Changing a minibinder against a SnoaL-like protein

The target was a SnoaL-like domain-containing protein from the Terrabacteria group.

Target sequence: MDTSLYDEVQEVYQELIKAWNNRDASRMAESFAEQGVQIGFDGSKVIGKTEIIAHVKPIFENHPTAPFVTKIKNIRPIGNHAAILHAIAGMIPPGEEDIEPNLNAHQTMVVSKVNSDWHIELFQNTPAQFHGRPELVEQMTEELNKVKKD

Starting binder: MDFRDAFDRLLRFLRNNGFYRPYREFRQFFERARSRGEFGADRDGRIELAREVRQFLRSLLAEHGDDISDESRERIERAFRRLEAIFAAFLI

Predicted complex (target, then binder):
Amino acid sequence: MDTSLYDEVQEVYQELIKAWNNRDASRMAESFAEQGVQIGFDGSKVIGKTEIIAHVKPIFENHPTAPFVTKIKNIRPIGNHAAILHAIAGMIPPGEEDIEPNLNAHQTMVVSKVNSDWHIELFQNTPAQFHGRPELVEQMTEELNKVKKD
Amino acid sequence: MDFRDAFDRLLRFLRNNGFYRPYREFRQFFERARSRGEFGADRDGRIELAREVRQFLRSLLAEHGDDISDESRERIERAFRRLEAIFAAFLI
Repeated sequence: MDTSLYDEVQEVYQELIKAWNNRDASRMAESFAEQGVQIGFDGSKVIGKTEIIAHVKPIFENHPTAPFVTKIKNIRPIGNHAAILHAIAGMIPPGEEDIEPNLNAHQTMVVSKVNSDWHIELFQNTPAQFHGRPELVEQMTEELNKVKKD
Repeated sequence: MDFRDAFDRLLRFLRNNGFYRPYREFRQFFERARSRGEFGADRDGRIELAREVRQFLRSLLAEHGDDISDESRERIERAFRRLEAIFAAFLI
């Protein structure tokens, strides 16, 4: 993998996560392509920068939110102008010290490169509850806790 | 954990620890919200319900503060603030 591509895609992901953690709706939407798609934990789907702002801005203005703790698992180029990123994520509700395991997720990010800039085509935060396998939820939580301390 | 389970836990906590007036008032609030269909609302409606529950609970605990320790009040408020954030997390 080209180190430059890895670093650039990683930066796009980190800026998205930072925007949510800082409750900055405009900055969050800015990372998306004009027709970029966000699919939430509940399966809701939002298309486009304007719609993403309209989706998250009221959340940040009116409600407490839980910051993400994440770990990138893989970044893989798809040709020369796209990449896919997989991460695991947990969230720490405000006023808590620990990750809430019911919010554990696999995150998928697809990005495209246009005019030397990477933009998010898809960000999906998929529940990772592993029906029948609670030990897998615990393992993911433990892995994320190591990232939180380090 | 769903929203209804958190309500049931709070009702049980209030009843089991002798907070009978707050228990009855919160139970009536819960039943009014249910009869208005607010538990079946879309995701935005669930978040707003969580905020309303937290505000109502804050008012109830302020009115009955002599019956409830500061520690218990803080734990109850934290639990509902946490639930609100969990429901907001469903939208990301």

Nothing was measured in a lab: every structure and outcome here is a computer prediction.

The first mutant was R82K+A88V. The binder's Arg82 lay against the target's Pro93 and Glu96 and formed a salt bridge with its Glu100, while Ala88 only grazed the target's Trp20, Ile59, Pro64 and Thr65. Predicted binding was much stronger, and both changes were kept. Lys82 preserved the arginine's contacts, Val88 settled against the target's Ile59 and His63, and the binder's Arg43 gained a hydrogen bond to target His55. Valine probably filled space that alanine left empty, though neither change was tested alone.

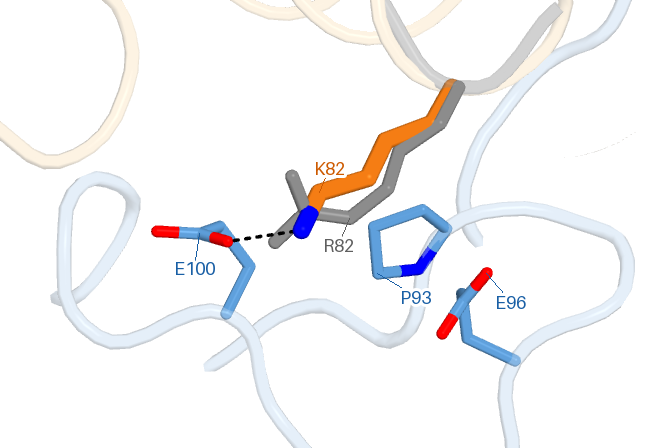
R82K beside the target's Pro93, Glu96 and Glu100, with the old side chain gray, the new one orange and the target blue. Throughout, dashed lines are the polar contacts of just the one model drawn; the text goes by what most predictions agree on, which may be fewer bonds.

Next came R43Q+L91N. Arg43 hydrogen-bonded to the target's His55, and Leu91 rested on target His55 and Ile59, its backbone bonding to Gln38 and His55. This mutant scored far below the best design so far. Gln43 had no lasting contact, while Asn91 kept the leucine's partners. Losing the arginine's bonds may have hurt, as may placing a polar amide against the greasy Ile59.

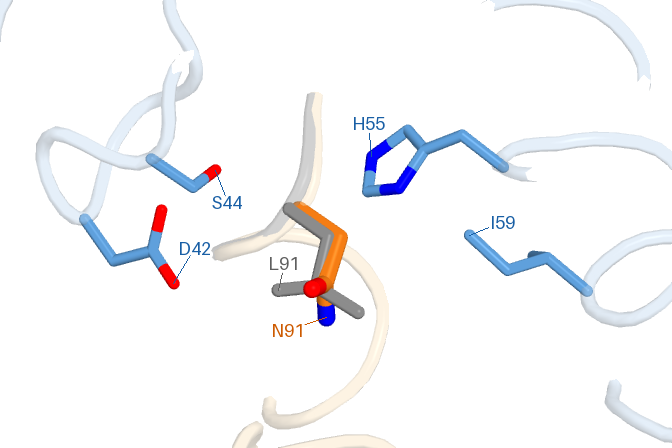
L91N with the target's Asp42, Ser44, His55 and Ile59.

D2E+A50R+L91T replaced Leu91 again, along with Asp2, whose backbone bonded to the target's Asn102, and Ala50, which brushed target His63. Predicted binding was far weaker. The binder could not be placed reliably on the target, so no contacts explain the loss.

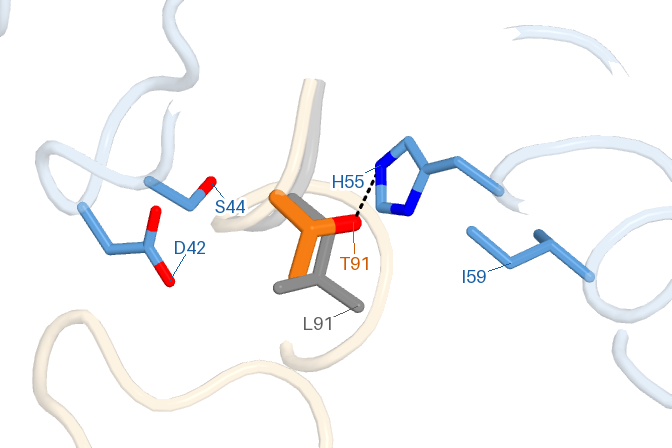
L91T with the target's Asp42, Ser44, His55 and Ile59.

In D2N+V88S, the positions changed were Asp2, with its bond to target Asn102, and Val88, which touched target Ile59 and His63. The mutant was predicted to bind much more weakly. Asn2 lost hold of the target, and Ser88 traded the valine's contacts for a hydrogen bond to the backbone of target Pro64. That was plausibly a poor substitute for nonpolar packing.

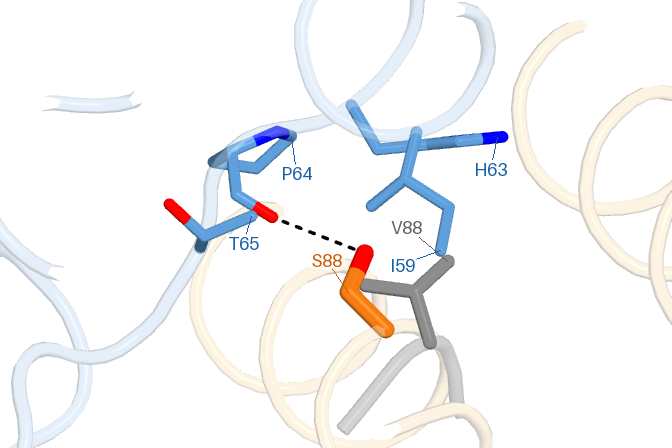
V88S among the target's Ile59, His63, Pro64 and Thr65.

R78Y+L91Q changed Arg78, which leaned on the target's Gly95, and Leu91, on target His55 and Ile59. It scored well below the best design so far. Tyr78 added hydrogen bonds to target Gly95 and Glu96, but Gln91 lost the backbone bond to target Gln38. The new bonds may not have offset a polar side chain at position 91.

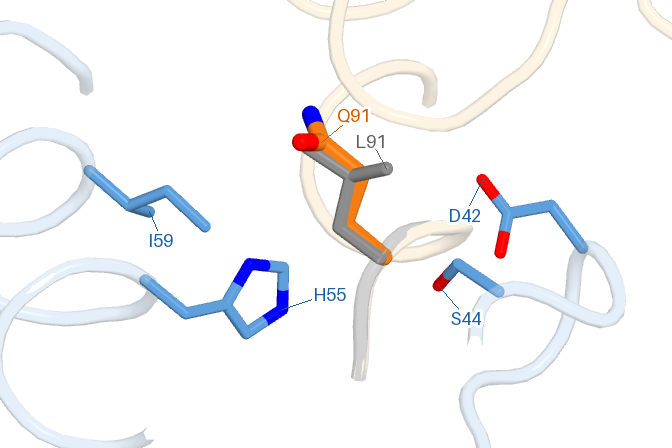
L91Q with the target's Asp42, Ser44, His55 and Ile59.

E84L+L91I swapped Leu91 for its isomer and replaced Glu84, which hydrogen-bonded to the target's His63 and touched its Pro64. Predicted binding fell sharply. Leu84 kept only the proline contact, as its side chain cannot hydrogen-bond. Ile91 still met target Ile59 but lost His55 and both backbone bonds, suggesting that shape matters here as well as greasiness.

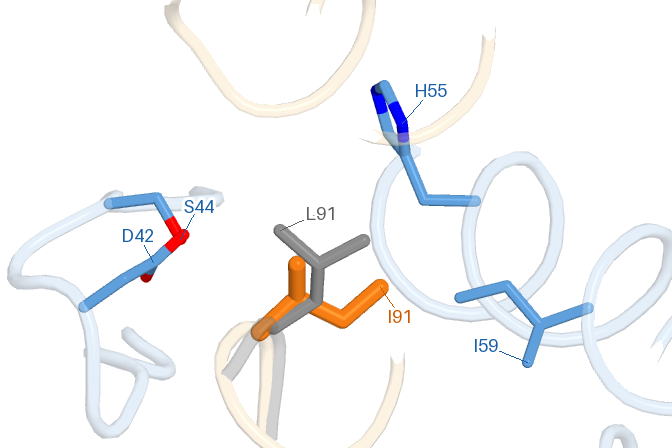
L91I with the target's Asp42, Ser44, His55 and Ile59.

F3Y+E84L paired the same change at Glu84 with one at Phe3, which lay against the target's Asn102. The result was much weaker predicted binding. Tyr3 made no stable contact, the bond from position 84 to target His63 vanished again, and the binder's Asp5 came near the like-charged target Glu100. Any of these could have contributed.

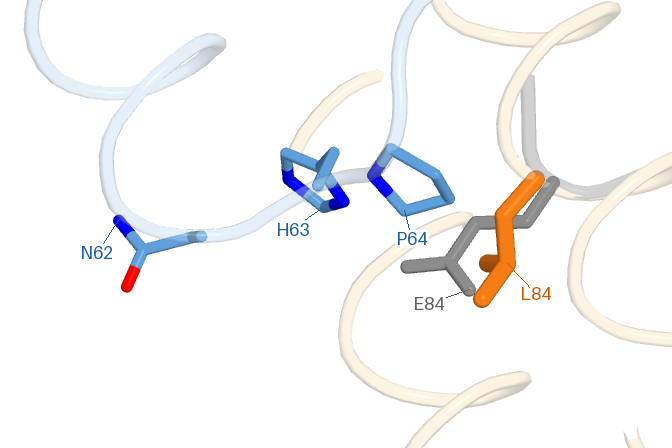
E84L beside the target's Asn62, His63 and Pro64.

R54N+R81G replaced two arginines. Arg54 hydrogen-bonded to the target's His63 and the backbone of its Asn62, and Arg81 lay against target Pro64 and Pro94. The mutant scored far below the best design so far and had no dependable bound position. Shorter side chains may have fallen out of reach, and glycine can destabilize a helix, but no contacts were available to check this.

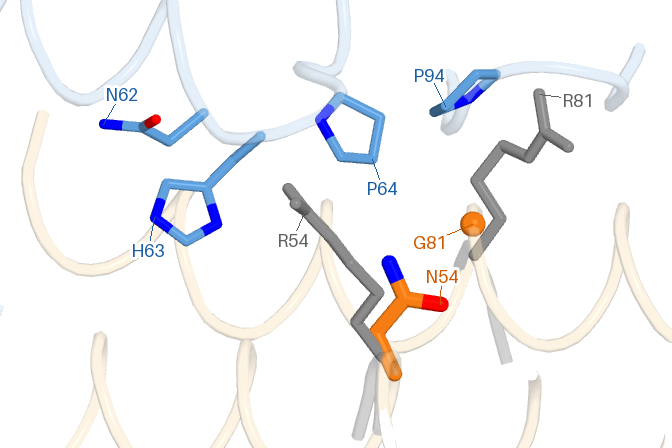
R81G and R54N with the target's Asn62, His63, Pro64 and Pro94.

R43H+E84Q altered the binder's hydrogen-bond partners for two target histidines, Arg43 for His55 and Glu84 for His63. It was predicted to bind far more weakly. His43 still touched target His55 and Gln84 still touched target Pro64, but neither kept its hydrogen bonding. Polarity alone seemed insufficient, and the original lengths or charges may have mattered.

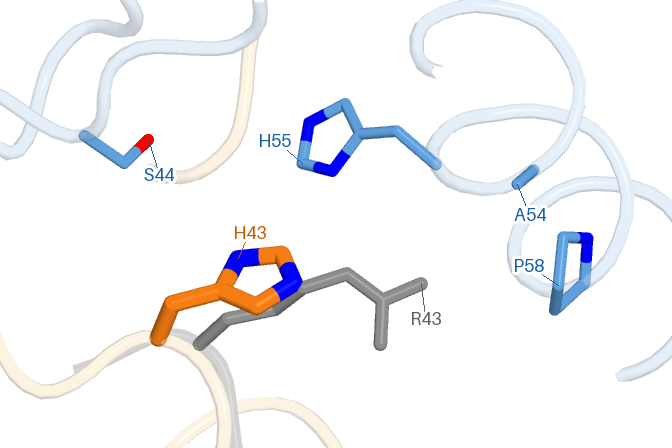
R43H near the target's Ser44, Ala54, His55 and Pro58.

The next mutant was M1F+R51D+F90L. Met1 touched the target's Asn102, and Arg51 just reached its His63. Phe90 lay against target Phe41, Asp42 and Leu103, making backbone-to-backbone bonds with the first two. Predicted binding was stronger, and all three changes were carried forward. Asp51 gained a hydrogen bond to target His63, Leu90 kept the backbone bonds but left Leu103, and Phe1 touched the target only lightly. The binder's Ile86 reached target Glu100, while Lys82 lost its salt bridge there. Giving the histidine another carboxylate partner may have helped, although the credit cannot be separated.

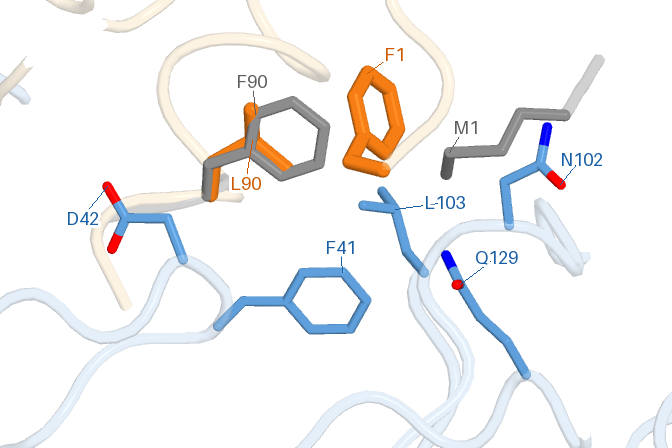
F90L and M1F with the target's Phe41, Asp42, Asn102, Leu103 and Gln129.

R81F+A85H+L91R changed three residues in the binder's fourth helix. Arg81 touched target Pro64, Ala85 sat against Pro64, Thr65 and Pro94, and Leu91 rested on His55 and Ile59. Predicted binding dropped steeply, and the model found no trustworthy complex. Crowding at position 85 or a charge beside target Ile59 could be responsible, but both are guesses.

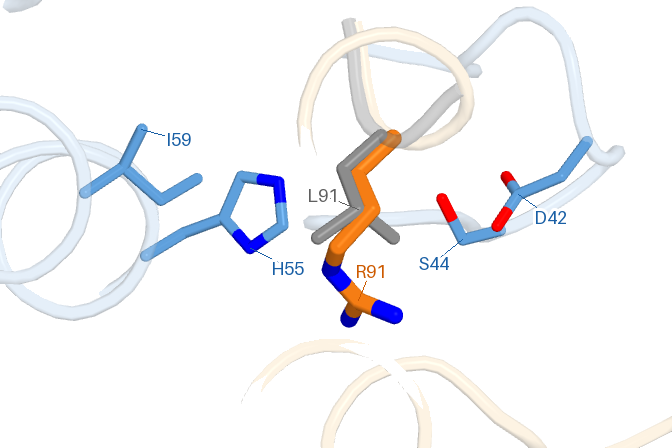
L91R with the target's Asp42, Ser44, His55 and Ile59.

F1Y+I92T changed both ends of the binder. Phe1 skimmed the target's Phe41, Asn102, Leu103 and Gln129, while Ile92 nestled among its Trp20, Met28 and Phe68, with a backbone bond to Gln38. This mutant scored far below the best design so far. Tyr1 lay against target Asn102 and Leu103. Thr92 made backbone bonds to target Phe41 and Asn125 but lost Met28, Phe68 and Gln38. The smaller, more polar threonine probably filled this hydrophobic pocket poorly.

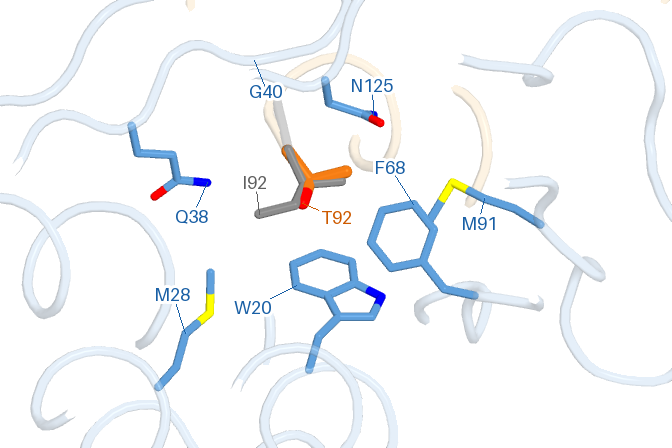
I92T among the target's Trp20, Met28, Gln38, Gly40, Phe68, Met91 and Asn125.

In R46L+I68Y, Arg46 had touched the target's Asp42 and formed a salt bridge with it, while Ile68, in a binder loop, had no regular target contact. The mutant was predicted to bind more tightly and became the best design so far. Leu46 stayed against Asp42 without the salt bridge, Leu90 lost its packing against that residue, and Tyr68 remained off the interface. These contacts do not explain the gain, though they suggest the salt bridge was dispensable.

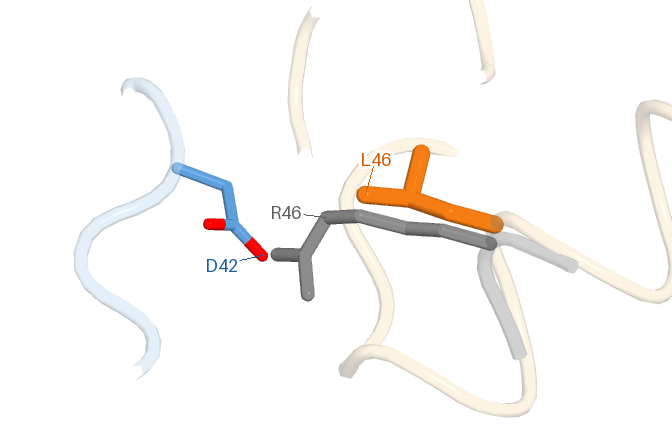
R46L beside the target's Asp42.

R9A+L90W+L91M replaced Arg9, which formed a salt bridge with target Glu100, Leu90, backbone-bonded to target Phe41 and Asp42, and Leu91, on target His55 and Ile59. Predicted binding was much weaker. Ala9 lost the salt bridge, Trp90 kept the backbone bonds, and Met91 held only Ile59. The binder's Ile92 also lost its bond to target Gln38, hinting that the end of the helix sat less well.

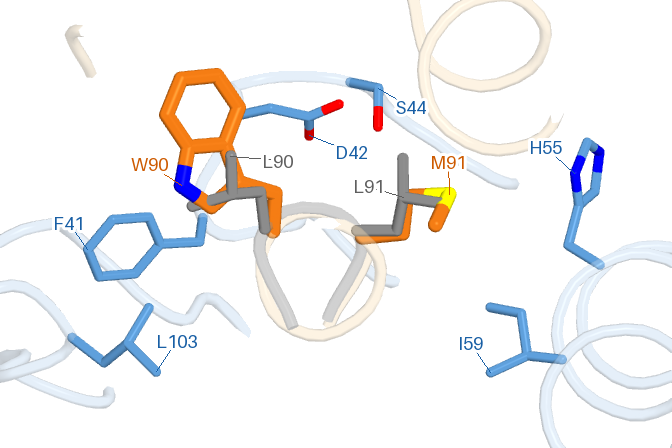
L91M and L90W with the target's Phe41, Asp42, Ser44, His55, Ile59 and Leu103.

F13Y+L60A changed two binder helix residues, neither in sustained contact with the target. Predicted binding was essentially unchanged, and the changes were not kept. Tyr13 and Ala60 also stayed off the interface, which probably explains the lack of effect.

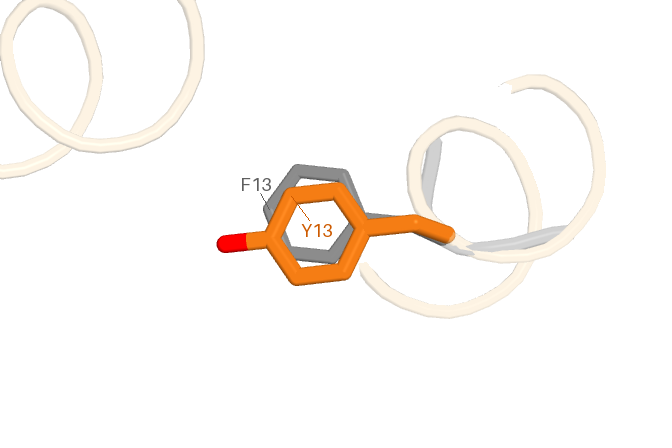
F13Y, with no target residue near enough to be drawn.

The best design overall carried M1F+R46L+R51D+I68Y+R82K+A88V+F90L. It was predicted to bind much more tightly than the starting binder, with a confidently modelled interface.

Final binder: FDFRDAFDRLLRFLRNNGFYRPYREFRQFFERARSRGEFGADRDGLIELADEVRQFLRSLLAEHGDDYSDESRERIERAFRKLEAIFVALLI

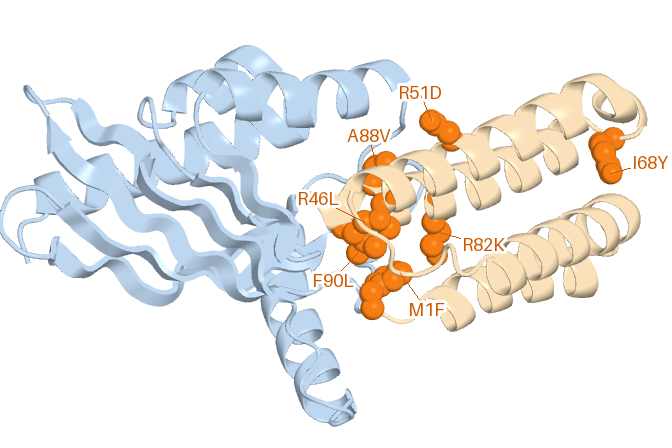
The final complex, with the target pale blue, the binder pale orange and the side chains that differ from the start as orange spheres.

Against this target, the predictions favor a nonpolar end to the binder's fourth helix and tail: valine at 88 against target Ile59 and His63, leucine at 91 against His55 and Ile59, and isoleucine at 92 in the pocket of Trp20, Met28 and Phe68. Position 90 bonded to target Phe41 and Asp42 through its backbone, and leucine was enough there. Around this core, the predictions favor Arg43 for the target's His55, the carboxylates of Glu84 and Asp51 for its His63, and Arg54, Arg81 and a small Ala85 along its Asn62 to Thr65 stretch.

They argue against polar side chains at 88, 91 or 92, against even conservative substitutes for Leu91, and against giving up the hydrogen bonds to the two target histidines. Added hydrogen bonds elsewhere did not rescue such mutants. Because every mutant combined changes, these preferences are inferences, best supported at binder positions 43, 84 and 91, where different replacements repeatedly came with weaker predicted binding.